How can an antibody hold a surface where charged and aromatic side chains lie side by side? This site on a DUF3006 domain-containing protein from Bacillaceae mixes lysines, glutamates and an arginine with tyrosine and phenylalanine rings, mostly on strands. Covering rings is usually favorable, but burying a charge is costly unless a partner replaces the water it loses. All structures and binding effects described here come from a prediction model, not from laboratory tests.

Target sequence: MNKYTVDRFEGNLVILLKKGDESIQKELSKEYFPDELQEGDIVRKYTKNGNFRYEVLAEETKNRKTTADNLLEKIKRKNNTEEGD

Starting antibody Fv: VH: EVQLVESGPALVKPTQTLTLTCSFSGFSLSTTGIGVSWIRQPPGKALEWLALIFSYEGKDYITYSSSLKTRLTISKDTSKSQVVLTMTNMDPVDTATYYCARAVHHDFTEQFSFDLWGRGTLVTVSS VL: QPVLTQPPSASGTPGQRVTISCSGSSSNIGANAVSWYQQVPGTAPKLLIYGSKYRASGVPDRFSGSKSATSASLAISGLQSEDEADYYCAARVSIDTQERVFGGGTKLTVL

Predicted starting complex, target first:
């Protein structure tokens, strides 16, 4: 499974962490990726005509963001309850 | 022991087709991220890349030097552990030492490097 | 066509640190990692550095590589007489092809 999360940008470089094993990293120029790449995007490696490229998995990226937003809301609700006490 | 050895004619006449064989041991061309590249070096001059064949996730890929692609053909025989380079319409300027080298893909950077080289074979193109 | 430019020669004395530059373009060195090869006269090239900065197996730690923008550098510290050789950088022409280009080579003389 060739899926990665965009961890951060370092100048022209994109730092990827392998999904499921963040000890495995990649350091690639932005040219490997579509325009408008953002931190937290989930990308898939594929091979086209002998060259490696990356595409954003839009639905999986959206689902990860939705899961994170739901967890954040759960934490906010818990914190508001404890503060009201 | 990983080794590569180039073989072919030492002398070729102008217009003839050159056929070079790279015989290797200690690795397989069916291994993902492993390939063989051909590089040449005219006497006293710089290295010049010619071609790459590699395997990745069950498929084979080939790339040629853009300036020479109409004259080059690379193929492999995995069962014989050989890669063959054919170069048509040889000319005296093609006189060079021809190397084959193992190409290894590095996942961190998505780049190949040539980590093991044969000793090379000199091909002279002369009438 | 992108050309990787190296100085044709370099020199140093034993114990010195020398650097060899490799200048390219945004499409080759700017987008891709650089490899360095050593060629002792009369022998085949040997991989020194891959991924711009990683030493190949068996390469002494006095060899190091770096990359900045569209240039790469090979540094040799504690220069020794056996370091006298030709040095070549290499990179992909662009991310759209597996085609490589080598620099013109640098002849290092140890005085």
């Amino acid at each position: 499974m060739n899926k990665y999360t965009v961890d951060r940008f370092e100048g022209n470089l994109v730092i990827l962490l392998k999904k499921g094993d963040e000890s495995i990293q990649k350091e690639l120029s932005k040219e490997y990726f579509p325009d408008e790449l953002q931190e937290g995007d989930i990308v898939r490696k594929y091979t086209k005509n002998g060259n490696f490229r990356y595409e954003v998995l839009a639905e999986e990226t959206k689902n990860r963001k939705t899961t994170a937003d739901n967890l954040l809301e759960k934490i906010k609700r818990k914190n508001n309850t404890e503060e009201g006490d | 022991e990983v080794q590569l050895v180039e073989s072919g004619p030492a002398l070729v006449k102008p217009t003839q087709t050159l056929t070079l064989t790279c015989s290797f041991s200690g690795f397989s061309l069916s291994t993902t991220g492993i390939g063989v590249s051909w590089i040449r070096q005219p006497p006293g001059k710089a290295l010049e890349w010619l071609a790459l064949i590699f395997s990745y996730e069950g498929k084979d890929y080939i790339t040629y030097s853009s300036s020479l692609k109409t004259r080059l053909t690379i193929s492999k025989d995995t069962s014989k552990s050989q890669v063959v380079l054919t170069m048509t319409n040889m000319d005296p300027v093609d006189t060079a030492t021809y190397y084959c080298a193992r190409a290894v893909h590095h996942d961190f950077t998505e780049q190949f490097s040539f980590d093991l080289w044969g000793r090379g074979t000199l091909v002279t193109v002369s009438s | 066509q992108p050309v990787l430019t190296q100085p044709p020669s370099a020199s140093g004395t034993p114990g010195q640190r020398v650097t060899i530059s490799c200048s390219g373009s945004s499409s080759n060195i700017g987008a891709n990692a650089v490899s360095w090869y050593q060629q002792v006269p009369g022998t085949a090239p040997k991989l020194l550095i891959y991924g711009s900065k990683y030493r190949a197996s068996g390469v002494p730690d006095r060899f190091s590589g770096s990359k900045s923008a569209t240039s790469a550098s090979l540094a040799i510290s504690g220069l020794q007489s056996e370091d006298e050789a030709d040095y070549y950088c290499a990179a992909r022409v662009s991310i759209d092809t597996q085609e490589r280009v080598f620099g013109g080579g640098t002849k290092l003389t140890v005085l």

Numbering runs sequentially along each chain, and antibody residues are marked heavy or light. At the start, heavy CDR3 lies along target residues 25 to 28 and reaches target Tyr32, Lys45, Phe52 and Tyr54. Heavy CDR2 meets target Lys45, Thr47, Gly50 and Phe52. The light chain contacts the region of target Glu31 and Tyr32 and the stretch from target Gly50 to Arg53. Each design is built on and compared with the template, meaning the best design so far.

What does heavy Asp107Asn do in CDR3?

Result: The design underperforms the template in silico and is dropped. Asparagine keeps the backbone hydrogen bond to target Lys26 but loses the salt bridge to target Lys45. The two side chains are nearly the same size, so the missing charge is the likely cause.

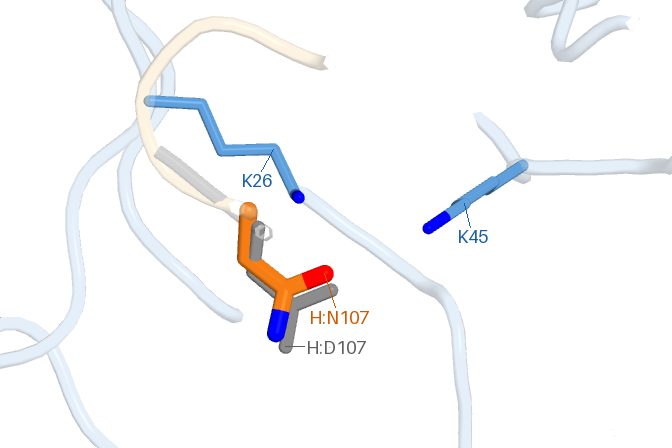
Heavy Asp107Asn beside target Lys26 and Lys45, with the old side chain gray, the new one orange and target residues blue. Dashes in these pictures mark polar contacts in a single prediction; the description keeps to bonds found in a majority of the models.

How does a larger ring fare in CDR2, with heavy Tyr56Trp?

Result: It roughly matches the template in silico and is not kept. Tryptophan still rests against target Lys45 and Phe52, without tyrosine's hydrogen bond to that lysine. Heavy Asp107 gains a salt bridge to target Lys26, which may offset the loss.

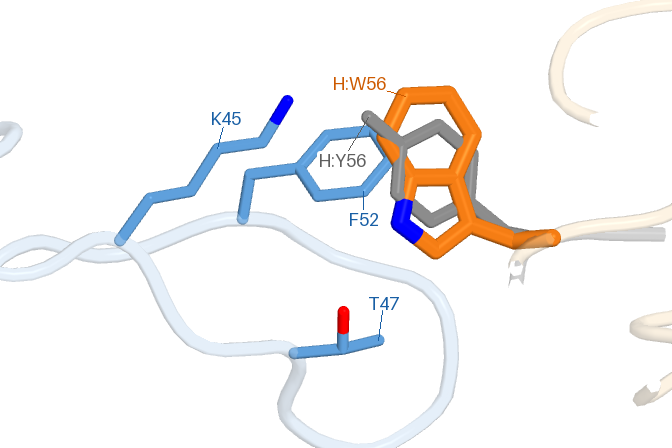
Heavy Tyr56Trp with target Lys45, Thr47 and Phe52.

What follows from shortening a CDR2 acid, with heavy Glu57Asp?

Result: Little changes in silico, and the template stays. Either acid only grazes target Asn2, so there seems to be little to gain or lose.

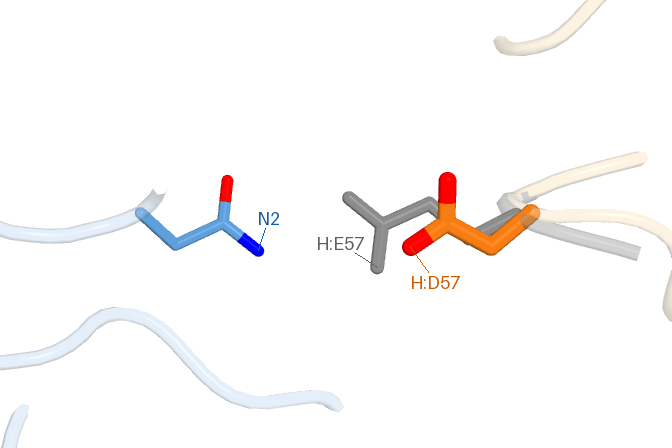
Heavy Glu57Asp near target Asn2.

What if light Gly30Asn adds a side chain to CDR1?

Result: The two designs are about level in silico, so glycine remains. A faint contact with target Asn12 becomes a backbone hydrogen bond. Such a bond may do little more than replace one with water.

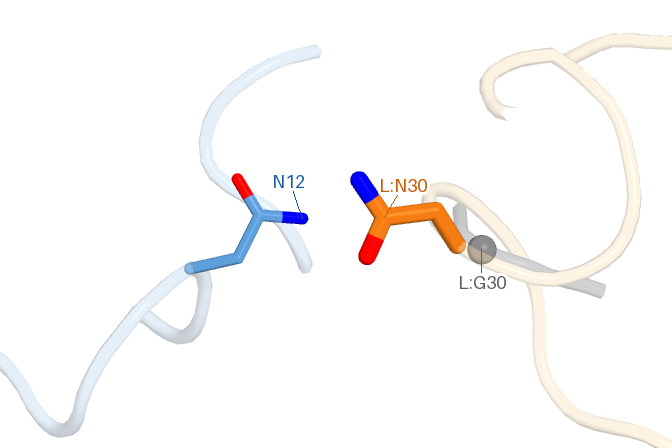
Light Gly30Asn near target Asn12.

How does light Thr97Asn, a polar exchange in CDR3, compare?

Result: It performs much like the template in silico and is set aside. Both residues bond to target Asn51 through their backbone, which plausibly makes the choice between them unimportant.

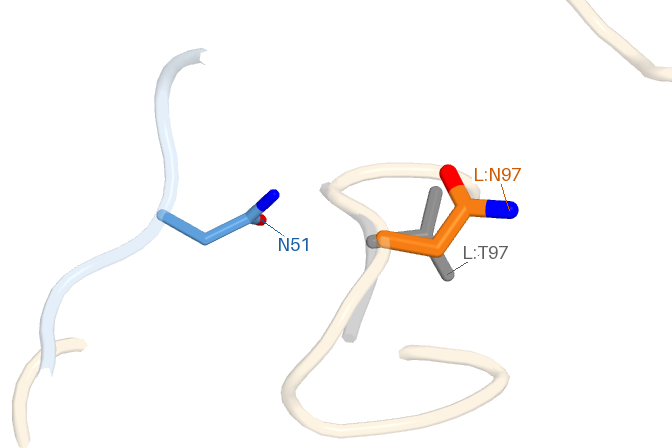
Light Thr97Asn beside target Asn51.

And the same exchange in the other CDR3, heavy Thr109Asn?

Result: This design outperforms the template in silico and replaces it. Both residues only brush target Glu27, Leu28 and Tyr32, while neighboring heavy Phe108 loses its packing against target Gln25, Lys26 and Glu27. These contacts do not explain the gain. Asparagine tolerates backbone shapes that branched threonine resists, so loop geometry is one possibility.

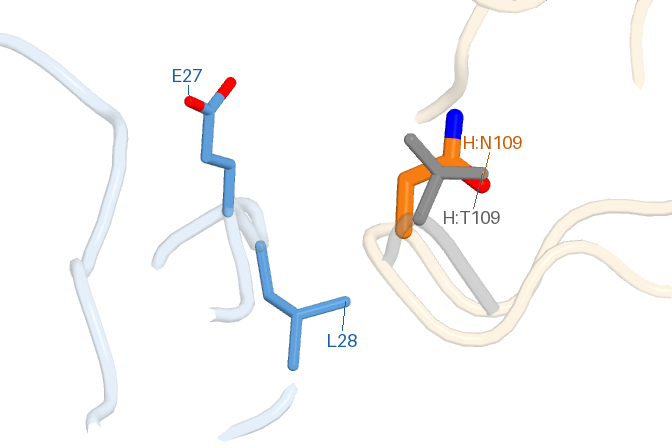
Heavy Thr109Asn with target Glu27 and Leu28.

What happens when heavy Glu57Asp/Asp107Arg shortens one acid and reverses the charge of another?

Result: The pair underperforms by a wide margin in silico and is discarded. Heavy residue 57 still grazes target Asn2. In this template heavy Asp107 shows only its backbone bond to target Lys26, which arginine keeps. Repulsion from the nearby target lysines is a reasonable suspicion, since heavy Glu57Asp alone is neutral on the starting template, but the arginine is not tested separately.

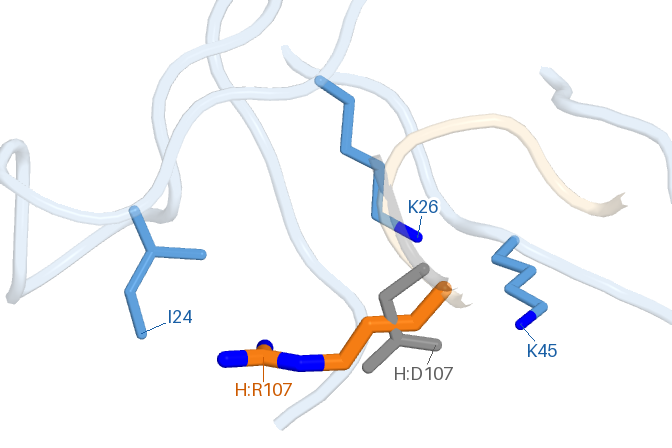
Heavy Asp107Arg with target Ile24, Lys26 and Lys45.

What comes of changing both CDR3 loops, with heavy Phe108Asn/light Asp96Pro?

Result: In silico it greatly underperforms, and neither substitution is kept. The backbone hydrogen bonds to target Glu27 and Asn51 survive, but proline cannot make the salt bridge that joins light Asp96 to target Arg53. That loss, proline's rigidity or the removal of the heavy-chain ring could each contribute.

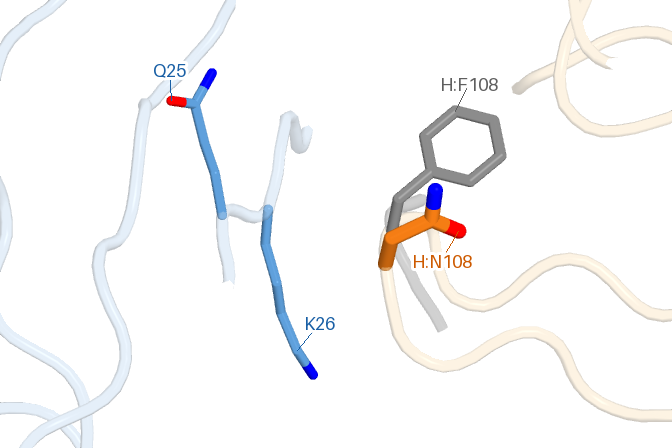
Heavy Phe108Asn beside target Gln25 and Lys26.

What about adding a hydroxyl to that ring, with heavy Phe108Tyr?

Result: The outcome in silico is close to a tie, and phenylalanine stays. The main-chain pairing with target Glu27 persists, and the hydroxyl finds no steady partner on the target.

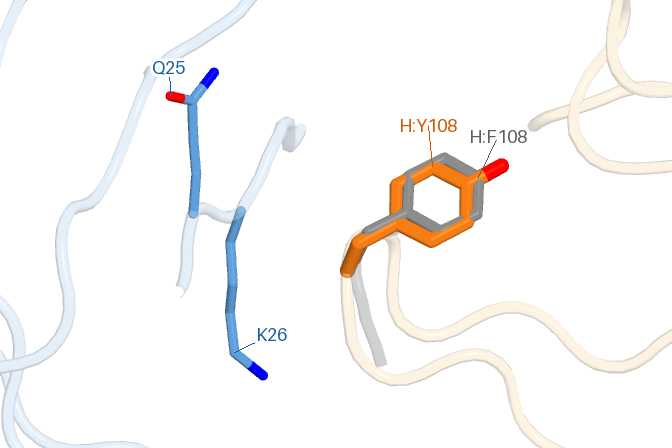
Heavy Phe108Tyr beside target Gln25 and Lys26.

How does the loop respond to more bulk, with heavy Asn109Trp?

Result: It underperforms in silico, so asparagine is retained. Despite its size, tryptophan makes only glancing contact with target Glu27, Leu28 and Tyr32. Heavy Phe108 regains its packing, but heavy Glu110 stops pressing against target Lys45 and Tyr54, and heavy Gln111 loses its hydrogen bond to target Tyr32. The large ring appears to shift the loop unfavorably.

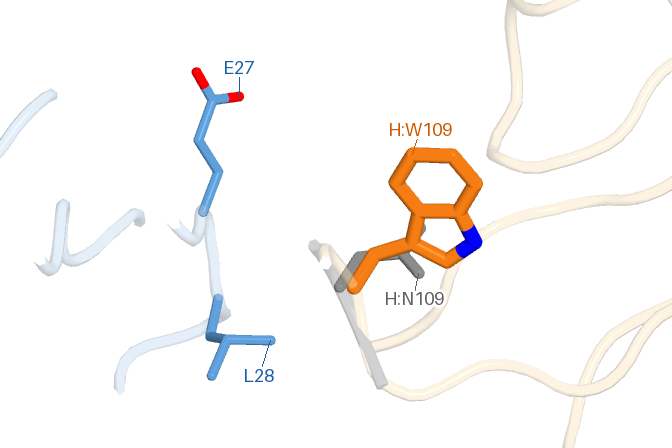
Heavy Asn109Trp with target Glu27 and Leu28.

What does heavy His105Asn do by trading a CDR3 ring for an amide?

Result: The design underperforms severely in silico and is dropped. Histidine lies against target Phe52, whereas asparagine hardly reaches it or target Lys45. Light Asn32 gains a hydrogen bond to target Tyr32, and light Lys53 a salt bridge to target Glu27. Their failure to compensate suggests that covering the target's phenylalanine matters more.

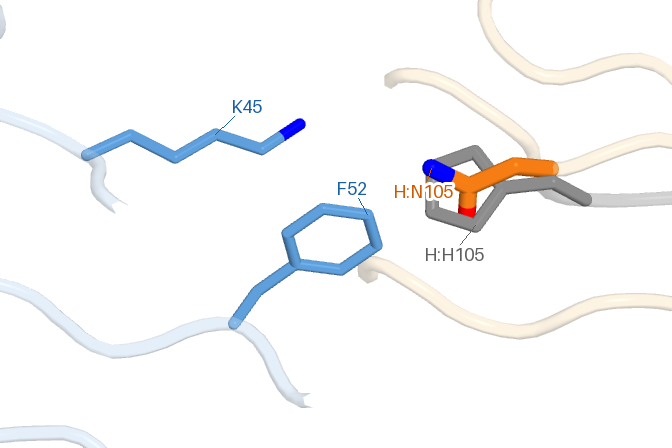
Heavy His105Asn near target Lys45 and Phe52.

How does heavy Asp107Glu/light Tyr54Arg fare, lengthening an acid and adding a positive charge to light CDR2?

Result: It outperforms in silico and becomes the template, with heavy Asn109 carried along. Heavy Glu107 keeps the backbone bond and forms salt bridges to target Lys26 and Lys45, presumably through its longer reach. Light Arg54, like the tyrosine, only skims target Glu27, although its charge is complementary. Either substitution or both could be responsible.

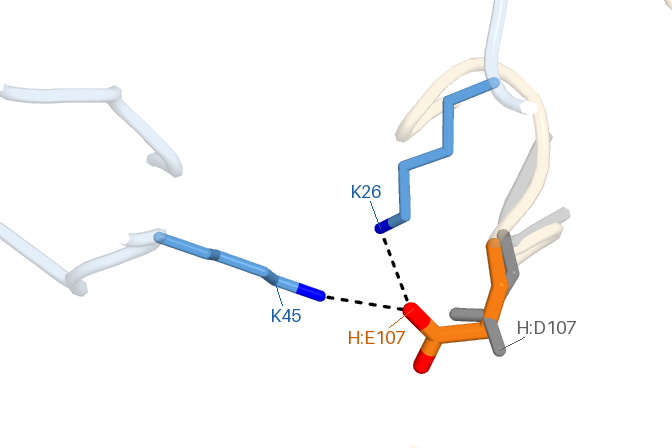
Heavy Asp107Glu with target Lys26 and Lys45.

What if heavy Tyr56Leu puts an aliphatic side chain in CDR2?

Result: Leucine underperforms tyrosine in silico and is not adopted. It contacts target Thr47 and Phe52 but gives up both the hydrogen bond and the packing with target Lys45, while light-chain hydrogen bonds to target Asn51 rearrange. Tryptophan also lacks the bond to the lysine yet is tolerated on the starting template, so a ring lying along that lysine seems the more important feature.

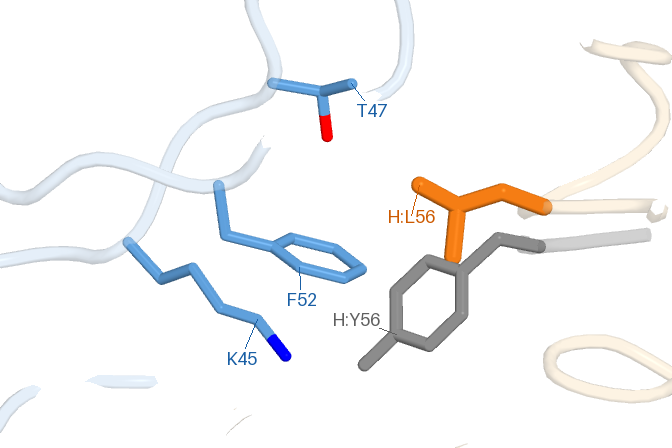
Heavy Tyr56Leu with target Lys45, Thr47 and Phe52.

What is the effect of heavy Phe54Ile/light Thr97Gln?

Result: This combination underperforms sharply in silico, leaving the template unchanged. Heavy Phe54 sits against target Gly50, whereas isoleucine holds no lasting contact. Light residue 97 only brushes target Asn51 before and after. Light Arg92 gains a hydrogen bond to that asparagine, and light Gln98 loses its backbone bond to it. A flat ring suits the exposed backbone of glycine, so its removal is a plausible cause, though not an isolated one.

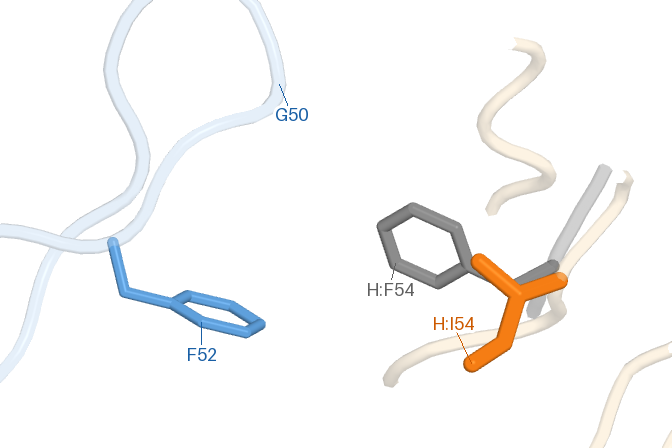
Heavy Phe54Ile near target Gly50 and Phe52.

How does heavy Phe54Trp/light Arg92Lys compare?

Result: It is on a par with the template in silico and is not carried forward. Tryptophan leans on target Phe52 instead of Gly50, and lysine preserves the hydrogen bond to target Tyr32. Light Gln98 again loses its backbone bond to target Asn51, so that loss alone probably does not explain the previous design's decline.

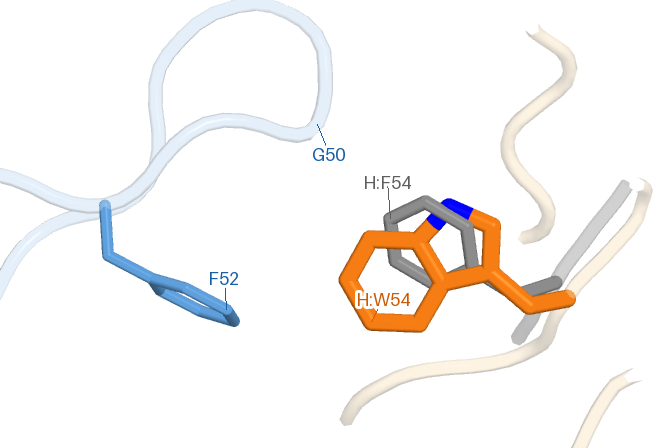
Heavy Phe54Trp near target Gly50 and Phe52.

What happens when heavy Glu110Asp shortens the CDR3 acid that sits among the target's lysines and rings?

Result: The design outperforms the template in silico and takes its place. Aspartate keeps the salt bridges to target Lys26 and Lys45 and the hydrogen bond to target Tyr54. It leaves target Leu28 and Tyr32 and nestles against both lysines and Phe52, which heavy Phe112 now also covers. Meanwhile heavy Glu107 loses its bridge to target Lys45, and heavy Gln111 and light Ala31 lose hydrogen bonds to target Tyr32 and Ser29, respectively. The shorter acid may draw the loop closer around target Phe52, outweighing those losses.

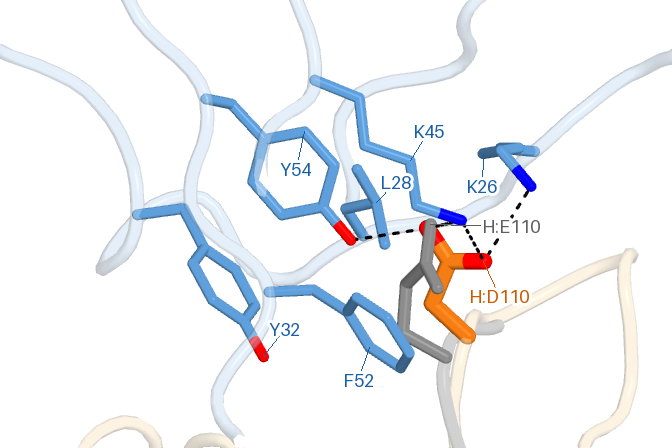
Heavy Glu110Asp among target Lys26, Leu28, Tyr32, Lys45, Phe52 and Tyr54.

The best design overall combines heavy Asp107Glu/Thr109Asn/Glu110Asp with light Tyr54Arg. It far outperforms the starting antibody in silico, and its interface is predicted with confidence. In its modelled complex, light Arg54 forms a salt bridge with target Glu27.

Final sequence: VH: EVQLVESGPALVKPTQTLTLTCSFSGFSLSTTGIGVSWIRQPPGKALEWLALIFSYEGKDYITYSSSLKTRLTISKDTSKSQVVLTMTNMDPVDTATYYCARAVHHEFNDQFSFDLWGRGTLVTVSS VL: QPVLTQPPSASGTPGQRVTISCSGSSSNIGANAVSWYQQVPGTAPKLLIYGSKRRASGVPDRFSGSKSATSASLAISGLQSEDEADYYCAARVSIDTQERVFGGGTKLTVL

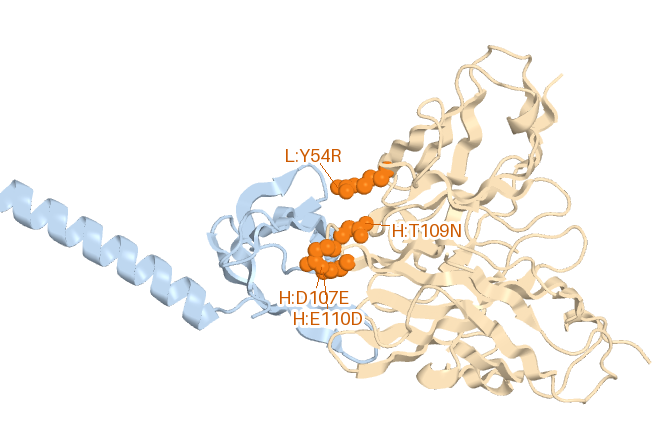
The whole final complex, with the target pale blue, the antibody pale orange and side chains that differ from the start as orange spheres.

The predictions favor a binder that meets target Lys26 and Lys45 with acids and surrounds target Phe52 with rings. The best combination tried has glutamate at heavy 107 and aspartate at heavy 110, with histidine at heavy 105 and aromatic side chains at heavy 54 and 56. Heavy 108 pairs its backbone with target Glu27 and accepts phenylalanine or tyrosine. Heavy 109 does best as asparagine despite scant contact. Light Asp96 and Arg54 offer opposite charges to target Arg53 and Glu27, although neither contribution is isolated.

The predictions argue against neutralizing heavy 107, placing tryptophan at heavy 109 or removing the rings at heavy 56 and 105. Evidence from paired substitutions also cautions against a positive charge at heavy 107, proline at light 96 and loss of the rings at heavy 54 and 108. Exchanges at lightly touching positions such as heavy 57 and light 30 leave predicted binding much the same.